The target, a DUF3467 domain-containing protein from Thermoprotei, poses a problem of mixed chemistry. Its strands and loops set aromatic rings and prolines among charged side chains, so a binder must cover greasy surface while accommodating the charges beside it.

Target sequence: MMRVPKIIEKDGIIDEAKYSDVVRISHTYTSFILDFGYFIPPREGEEPKIYIHTRIYMSPQHAKLLLKALQDNIRKYEQKVGEIRLPEKREERPSTIIM

Starting antibody Fv: VH: QVQLQESGPGLVKPSETLSLTCTVSGGSRSISWYYWGWIRQPPGKGLEWIGSIFYNGGLFYNPSLKSRVTISVDTSKNQFSLKMNSMTAADTAVYYCARIQPEPDKKNPSKPLYYFEYWGQGTLVTVSS VL: QSALTQPPSVSGAPGQRVAISCTGSSANVRGGNAVHWYQQLPRTAPKLLIYGNDERPSGVPDRFSGSQSGTSASLVITGLQPEDEADYFCQSFIFPTFTEVFGTGTKVTVL

A model of the two together, with the target as the first chain:
Amino acid sequence: MMRVPKIIEKDGIIDEAKYSDVVRISHTYTSFILDFGYFIPPREGEEPKIYIHTRIYMSPQHAKLLLKALQDNIRKYEQKVGEIRLPEKREERPSTIIM
Amino acid sequence: QVQLQESGPGLVKPSETLSLTCTVSGGSRSISWYYWGWIRQPPGKGLEWIGSIFYNGGLFYNPSLKSRVTISVDTSKNQFSLKMNSMTAADTAVYYCARIQPEPDKKNPSKPLYYFEYWGQGTLVTVSS
Amino acid sequence: QSALTQPPSVSGAPGQRVAISCTGSSANVRGGNAVHWYQQLPRTAPKLLIYGNDERPSGVPDRFSGSQSGTSASLVITGLQPEDEADYFCQSFIFPTFTEVFGTGTKVTVL
Repeated sequence: MMRVPKIIEKDGIIDEAKYSDVVRISHTYTSFILDFGYFIPPREGEEPKIYIHTRIYMSPQHAKLLLKALQDNIRKYEQKVGEIRLPEKREERPSTIIM
Repeated sequence: QVQLQESGPGLVKPSETLSLTCTVSGGSRSISWYYWGWIRQPPGKGLEWIGSIFYNGGLFYNPSLKSRVTISVDTSKNQFSLKMNSMTAADTAVYYCARIQPEPDKKNPSKPLYYFEYWGQGTLVTVSS
Repeated sequence: QSALTQPPSVSGAPGQRVAISCTGSSANVRGGNAVHWYQQLPRTAPKLLIYGNDERPSGVPDRFSGSQSGTSASLVITGLQPEDEADYFCQSFIFPTFTEVFGTGTKVTVL
């Protein structure tokens, strides 16, 4: 028997998946907080908005492990698919927020 | 008022590459604030989505066209472009550029609506020997 | 790519009510993906008519309305007028593939 834990998924998890292109990262003494949402460009006469729909708490240890896991997966993606090209890095539009 | 205008050749030879540019004018902000798409319509037929560029440079393409399509942005010129390789007669169509508006869905706001709010007037591209 | 199915044509006399269905697979419509509608007058670009199933942008007459139920969405035109003669397309955005899907199109004829 494998010693890897069994994965149990919530029913309908695929249909309930959420979209995010903005993340706000902050921390308290005991937790990292990841707020996920998306950018809403302004229509004429409106202000730009960010809609936050999900807040995730995790330990500082888990946040550090997540960083490594994400880095590893990005490397695998770029080896298979090609370089992830990012837009010019200016402060013209928000994409990441700090505390 | 935001206006979009397609430009490029009206005639392309088979096997060659189509290159179209959409010029955006009349807006108060840089093209980089917004989401953009390309759609085509063969004469007398329906609309077919080609691809889109999303916030932070995310690129998404129609799977049936993905191998031959590239979308790019030039913020200094307020333009975004479409390149489509290996053109054939089946690619004869009116090509539209459009702006995509994300909007929270009242029923499920964790997934934004993505619809085409502003359209260019379209440009006919004919693929002929 | 999969398409959203619409009737090829519908017709009505001035002042009448017409309805256009937009039916997709369970992955397209039932998955909670909202439906948007476009009007395309002859030899012109499409114009947004309804978004988010039932929202009208500014400038769209209230005789145009939309709804969604189950795997089907509907556009209703009441008080049909000669200028409503056009092609009408539904459209949806599909997660997680991030793909846009248009309906097959419906020609509305005013008799």

All structures and binding effects here are computed, and none has been measured. Numbering runs sequentially along each chain. Binder residues are marked VH or VL, and unmarked residues are the target's. Each trial is compared with the template, the best design so far.

Problem 1. Is VH Tyr55Ser + VL Phe98Met predicted to bind better than the template, worse, or the same?

Solution. About the same. In CDR-H2, serine gives up tyrosine's contacts with Asp21 and Arg93 through Ser95, only grazing Phe39 and Pro87. In CDR-L3, methionine still covers Tyr19. The lost contacts seem dispensable here, and the template stays.

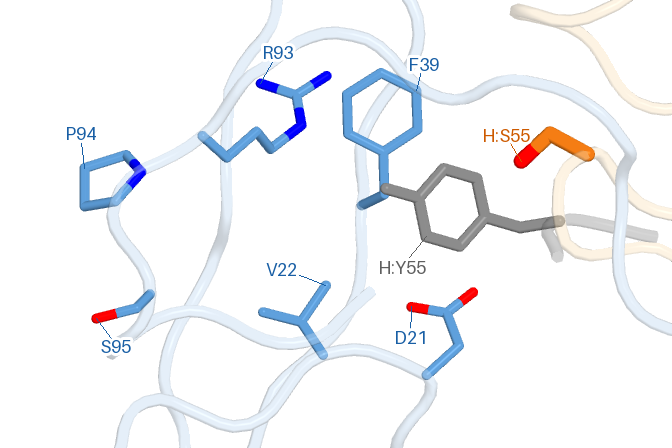
VH Tyr55Ser near Asp21, Phe39 and Arg93, with the old side chain gray, the new one orange and target residues blue. In every panel, a dashed line is a polar contact in that particular model; the text follows the consensus of the predictions, so the two can differ.

Problem 2. Does VH Trp33Tyr + VH Pro102Ala weaken or strengthen the modelled grip?

Solution. It strengthens it, and this becomes the template. The smaller CDR-H1 ring keeps Pro42 and Pro48 but leaves Phe39 and Glu92, while alanine in CDR-H3 still meets Pro41. VH Arg29 gains a hydrogen bond to the Glu46 backbone and a salt bridge with Glu47, as VH Tyr55 withdraws from Arg93 through Ser95. The loops may settle better, but neither change is isolated.

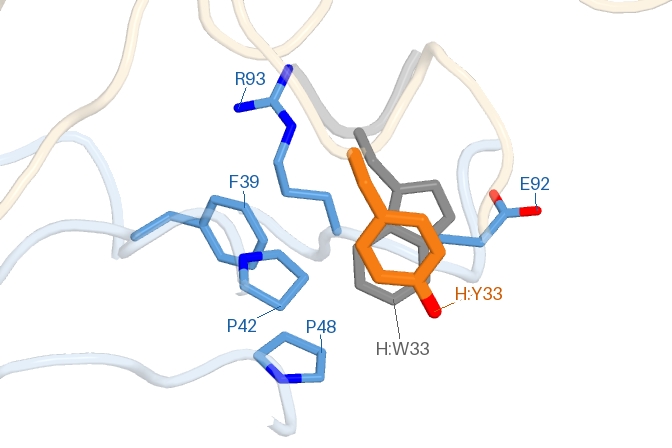
VH Trp33Tyr beside Phe39, Pro42, Pro48 and Glu92.

Problem 3. Report the expected binding outcome of VH Glu103Gln + VH Ser110Tyr.

Solution. Likely comparable, so the template stands. Both lie in CDR-H3. Glutamine turns a salt bridge to Arg43 into a hydrogen bond, and VH Glu117 loses its bridge too. Tyrosine keeps serine's contacts with Lys18 and His53 and its backbone pairing with Tyr19, which needs no particular side chain.

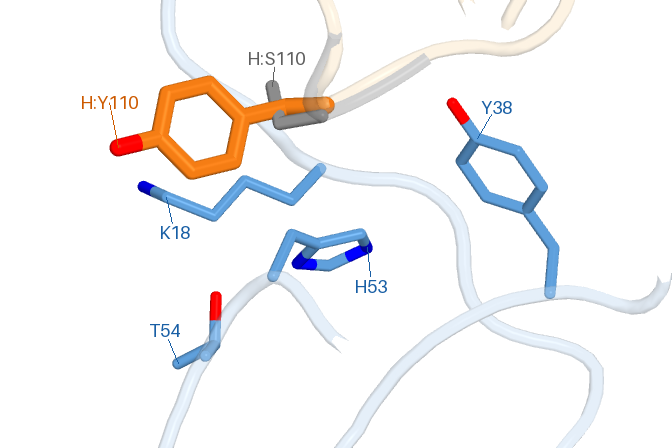
VH Ser110Tyr beside Lys18 and His53.

Problem 4. Can VH Gly27Leu + VH Tyr35Phe be regarded as beneficial for predicted binding?

Solution. No, it makes little difference and is dropped. In CDR-H1, leucine skims Glu44 as glycine does. Phenylalanine keeps Pro41 and adds Phe39, but VH Tyr34 loses Pro41 and its hydrogen bond to the Pro42 backbone. Gains and losses may cancel.

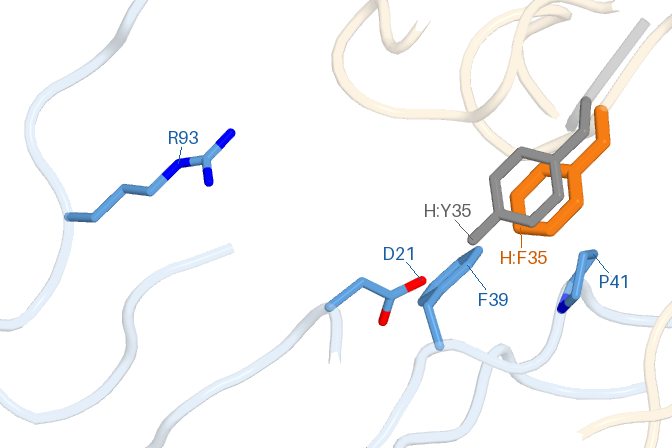
VH Tyr35Phe beside Phe39 and Pro41.

Problem 5. Suppose VH Tyr35Glu + VH Ala102Tyr were present. Would the model predict a poorer binder?

Solution. Yes, and the template stays. Glutamate trades Pro41 for a salt bridge with Arg93, but lies near the negative Asp21. Tyrosine retains alanine's Pro41 contact, adds Tyr38, and hydrogen-bonds to Asp21 and Arg93. Charge repulsion or crowding could outweigh these additions.

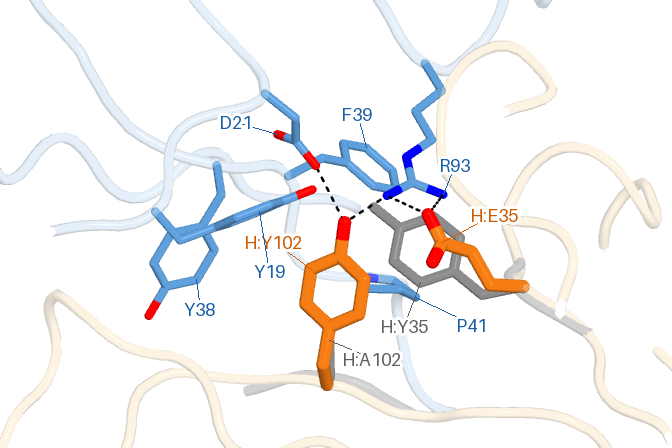
VH Ala102Tyr and VH Tyr35Glu near Asp21, Tyr38, Pro41 and Arg93.

Problem 6. Is VH Tyr33Trp + VH Tyr35Phe expected to bind better, worse, or the same?

Solution. The same, and neither is kept. Tryptophan swaps Pro42 for Phe39 while holding Pro48, and phenylalanine again adds Phe39 to Pro41. Restoring tryptophan costs nothing evident, which hints that VH Pro102Ala matters in trial 2, without proving it.

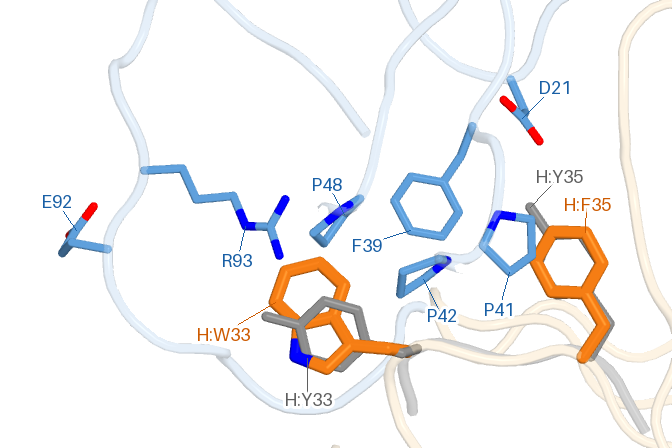
VH Tyr33Trp and VH Tyr35Phe near Phe39, Pro41, Pro42 and Pro48.

Problem 7. Would VH Tyr55Gln + VH Ala102Phe loosen or tighten the computed hold?

Solution. Loosen it, so both are discarded. Where tyrosine only brushes Asp21, glutamine rests against it and hydrogen-bonds to Arg93. Phenylalanine reaches beyond Pro41 to Tyr19 and Tyr38. These added contacts do not explain the decline, though both trials with an aromatic ring at VH 102 fare worse, suggesting limited room.

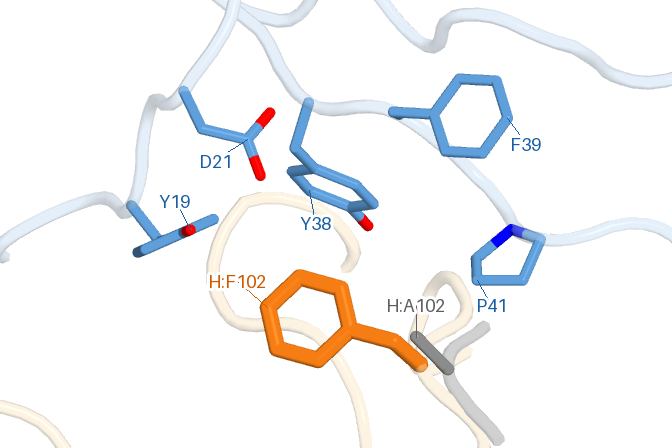
VH Ala102Phe among Tyr19, Tyr38 and Pro41.

Problem 8. What binding outcome is expected of VH Phe54His + VL Tyr51Phe?

Solution. Probably much like the template, which remains. Histidine in CDR-H2 grazes Tyr19 where phenylalanine has no lasting contact, and the VL framework residue loses a faint touch on Arg43. VH Tyr35 gains a hydrogen bond to the Phe39 backbone. Both changes appear peripheral.

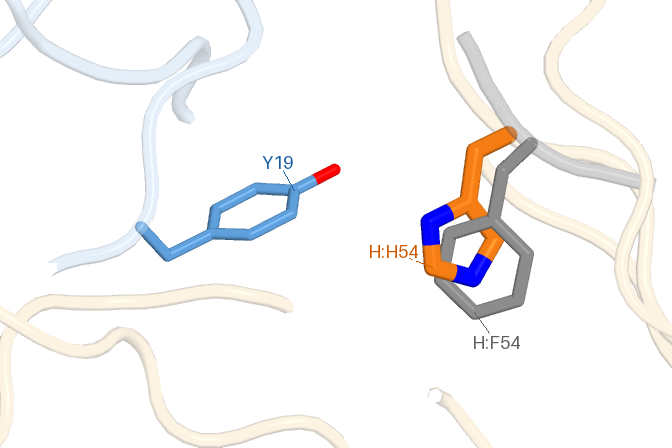
VH Phe54His near Tyr19.

Problem 9. Does VH Phe54Asp + VH Lys111Ala benefit predicted engagement of the target?

Solution. No, it is detrimental and is set aside. Aspartate brings negative charge close to Asp21, where phenylalanine makes no steady contact. In CDR-H3, alanine retains only Tyr38 from lysine's light contacts with Asp15, Ala17, Tyr19 and Tyr38. Repulsion is plausible, as in trial 5, but removing a positive charge near Asp15 may also hurt.

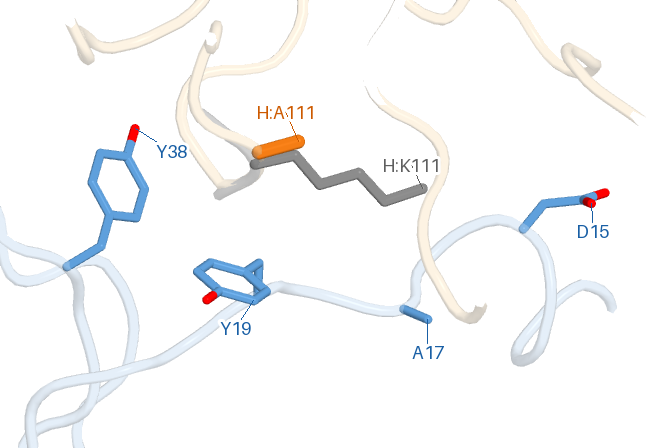
VH Lys111Ala near Asp15, Ala17, Tyr19 and Tyr38.

Problem 10. With VH Tyr35His + VH Tyr55Phe, would the modelled binder be poorer?

Solution. No, better, and it becomes the template. Histidine keeps tyrosine's Pro41 contact, although VH Ala102 loses its own. VH 55 goes from brushing Asp21 to lying against Asp21, Phe39 and Met99. Shedding the hydroxyl may suit this partly greasy patch, though histidine could share the credit.

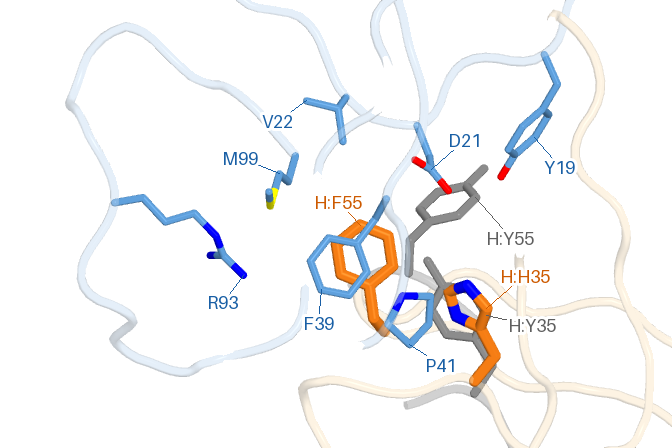
VH Tyr55Phe and VH Tyr35His near Asp21, Phe39, Pro41 and Met99.

Problem 11. Is predicted binding better, worse, or the same with VH Tyr33Leu + VH Glu103Trp?

Solution. Roughly the same, leaving the template in place. Leucine holds Pro42 and exchanges Pro48 for Phe39. Tryptophan replaces the Arg43 salt bridge with nonpolar contact along Ile40 and Arg43, and VL Tyr51 hydrogen-bonds to that arginine. Other interactions apparently can substitute for the charge pair.

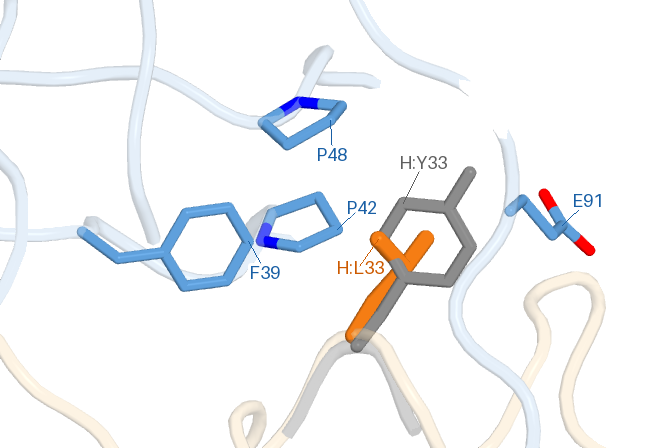
VH Tyr33Leu near Phe39, Pro42 and Pro48.

Problem 12. Does VH Ser32Asn + VH Glu103Thr weaken or strengthen the predicted grip?

Solution. Neither, and the pair is dropped. Asparagine in CDR-H1 reaches Arg90, where serine has no stable partner. Threonine forfeits the salt bridge and scarcely meets Arg43, further suggesting that this bridge is optional.

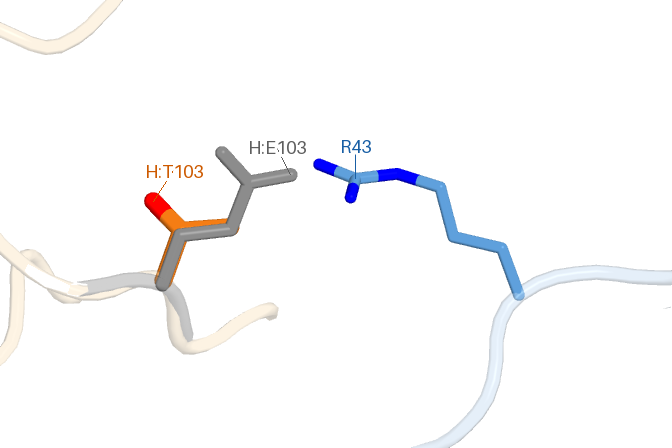
VH Glu103Thr near Arg43.

Problem 13. Give the expected effect on binding of VH Tyr34His + VH Pro112Ala.

Solution. Likely little, so the template is unchanged. Histidine in CDR-H1 still covers Pro41 and Pro42 but lacks tyrosine's bond to the Pro42 backbone. Alanine in CDR-H3 keeps Tyr38 and releases Tyr19, whose backbone pairing with VH Ser110 also goes. VH Phe54, VH Phe60 and VH Tyr114 meet Tyr19 instead, perhaps compensating.

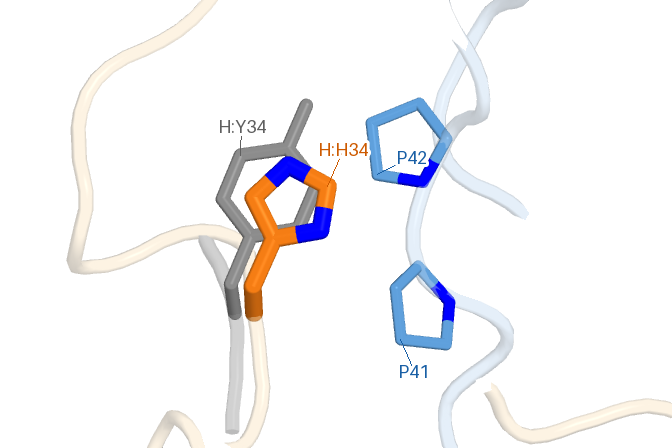
VH Tyr34His beside Pro41 and Pro42.

Problem 14. Can VH His35Trp + VH Ser110Trp be counted as helpful to modelled binding?

Solution. No, it is harmful and is not kept. At VH 35, tryptophan leaves Pro41 and only skims Tyr19 and Asp21. At VH 110, it preserves serine's contacts. Elsewhere, VH Tyr33 loses Pro42 and VH Arg29 its Glu46 bond. Since VH 110 tolerates tyrosine, bulk at VH 35 is the likelier cause.

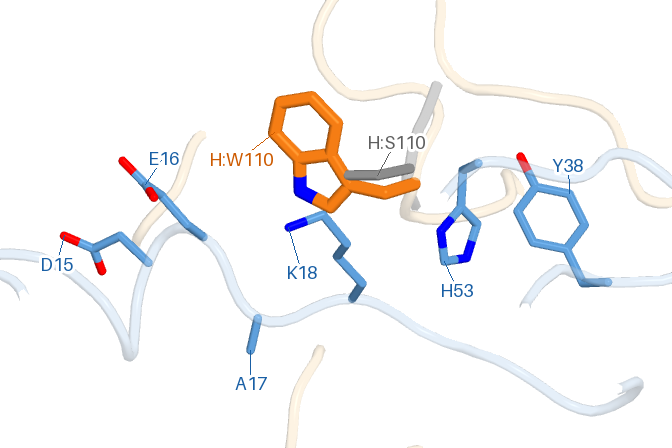
VH Ser110Trp beside Lys18 and His53.

Problem 15. Suppose the binder carried VH Phe55Ala + VL Arg30Asn. Would predicted binding suffer?

Solution. Yes, so the template holds. Alanine abandons Asp21, Phe39 and Met99 and touches Arg93 instead. Asparagine in CDR-L1 loses arginine's salt bridge with Asp15. Either loss could matter, and serine's tolerance in trial 1 cautions against blaming small size alone.

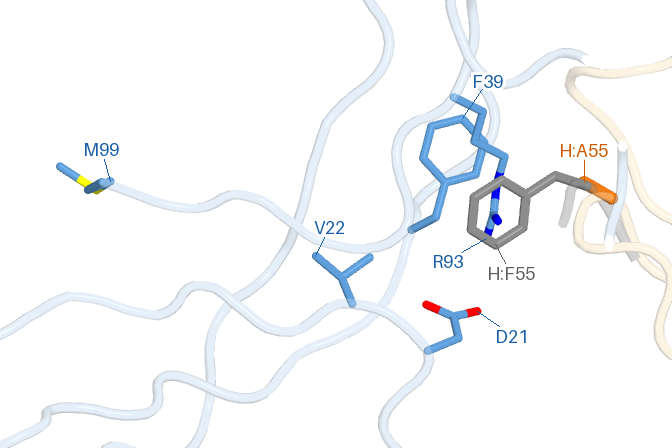
VH Phe55Ala near Asp21, Phe39, Arg93 and Met99.

Problem 16. Is VH Arg29Tyr + VH Tyr114Phe predicted to bind better, worse, or the same?

Solution. Better, and both are carried forward. In CDR-H1, tyrosine gives up the Glu47 salt bridge, keeps Pro42 and the Glu46 backbone bond, and adds Pro48. In CDR-H3, a glancing contact with Tyr19 and Asp21 becomes a firm one with Tyr19. Rings stack well against prolines and other rings, so either change may contribute.

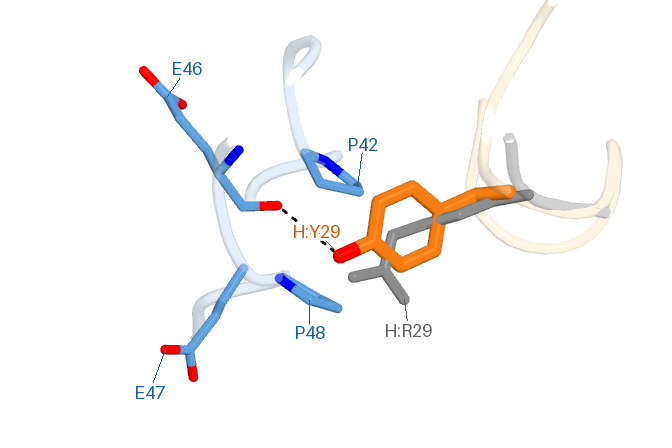
VH Arg29Tyr beside Pro42, Glu46, Glu47 and Pro48.

This design is the best overall, with a confidently modelled interface and far better predicted binding than the start. It carries VH Arg29Tyr + VH Trp33Tyr + VH Tyr35His + VH Pro102Ala + VH Tyr55Phe + VH Tyr114Phe.

Final sequence: VH: QVQLQESGPGLVKPSETLSLTCTVSGGSYSISYYHWGWIRQPPGKGLEWIGSIFFNGGLFYNPSLKSRVTISVDTSKNQFSLKMNSMTAADTAVYYCARIQAEPDKKNPSKPLFYFEYWGQGTLVTVSS VL: QSALTQPPSVSGAPGQRVAISCTGSSANVRGGNAVHWYQQLPRTAPKLLIYGNDERPSGVPDRFSGSQSGTSASLVITGLQPEDEADYFCQSFIFPTFTEVFGTGTKVTVL

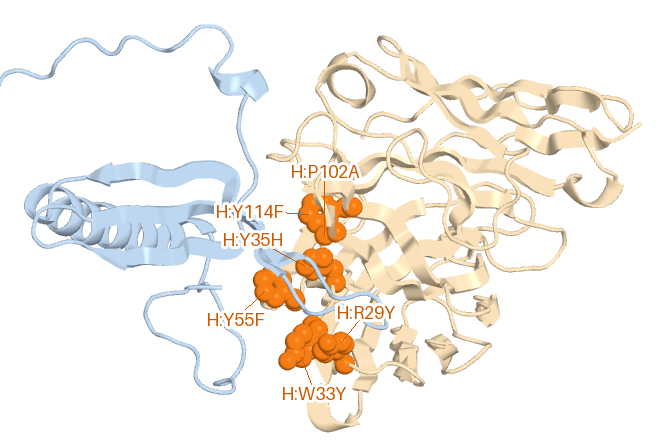
The final complex, with the target pale blue, the binder pale orange and changed side chains as orange spheres.

The predictions favor rings over the target's nonpolar patches: tyrosines at VH 29, 33 and 34 against Pro41, Pro42 and Pro48, and phenylalanine at VH 55 against Phe39 and Met99. Tyr19 is covered by VH Pro112, VH Phe114, VL Phe95 and VL Phe98. CDR-H3 also lays VH Pro104 against Tyr38, Ile40 and Tyr51, and makes backbone hydrogen bonds from VH 109 and 110 to Tyr38 and Tyr19. VH Glu103, VH Tyr115 and VH Glu117 give Arg43 polar partners, though VH 103 tolerates varied side chains.

The predictions also favor a small residue at VH 102 and a single ring at VH 35. They argue against acids near Asp21 and against removing positive charges near Asp15. Because the changes come in pairs, each preference remains an inference.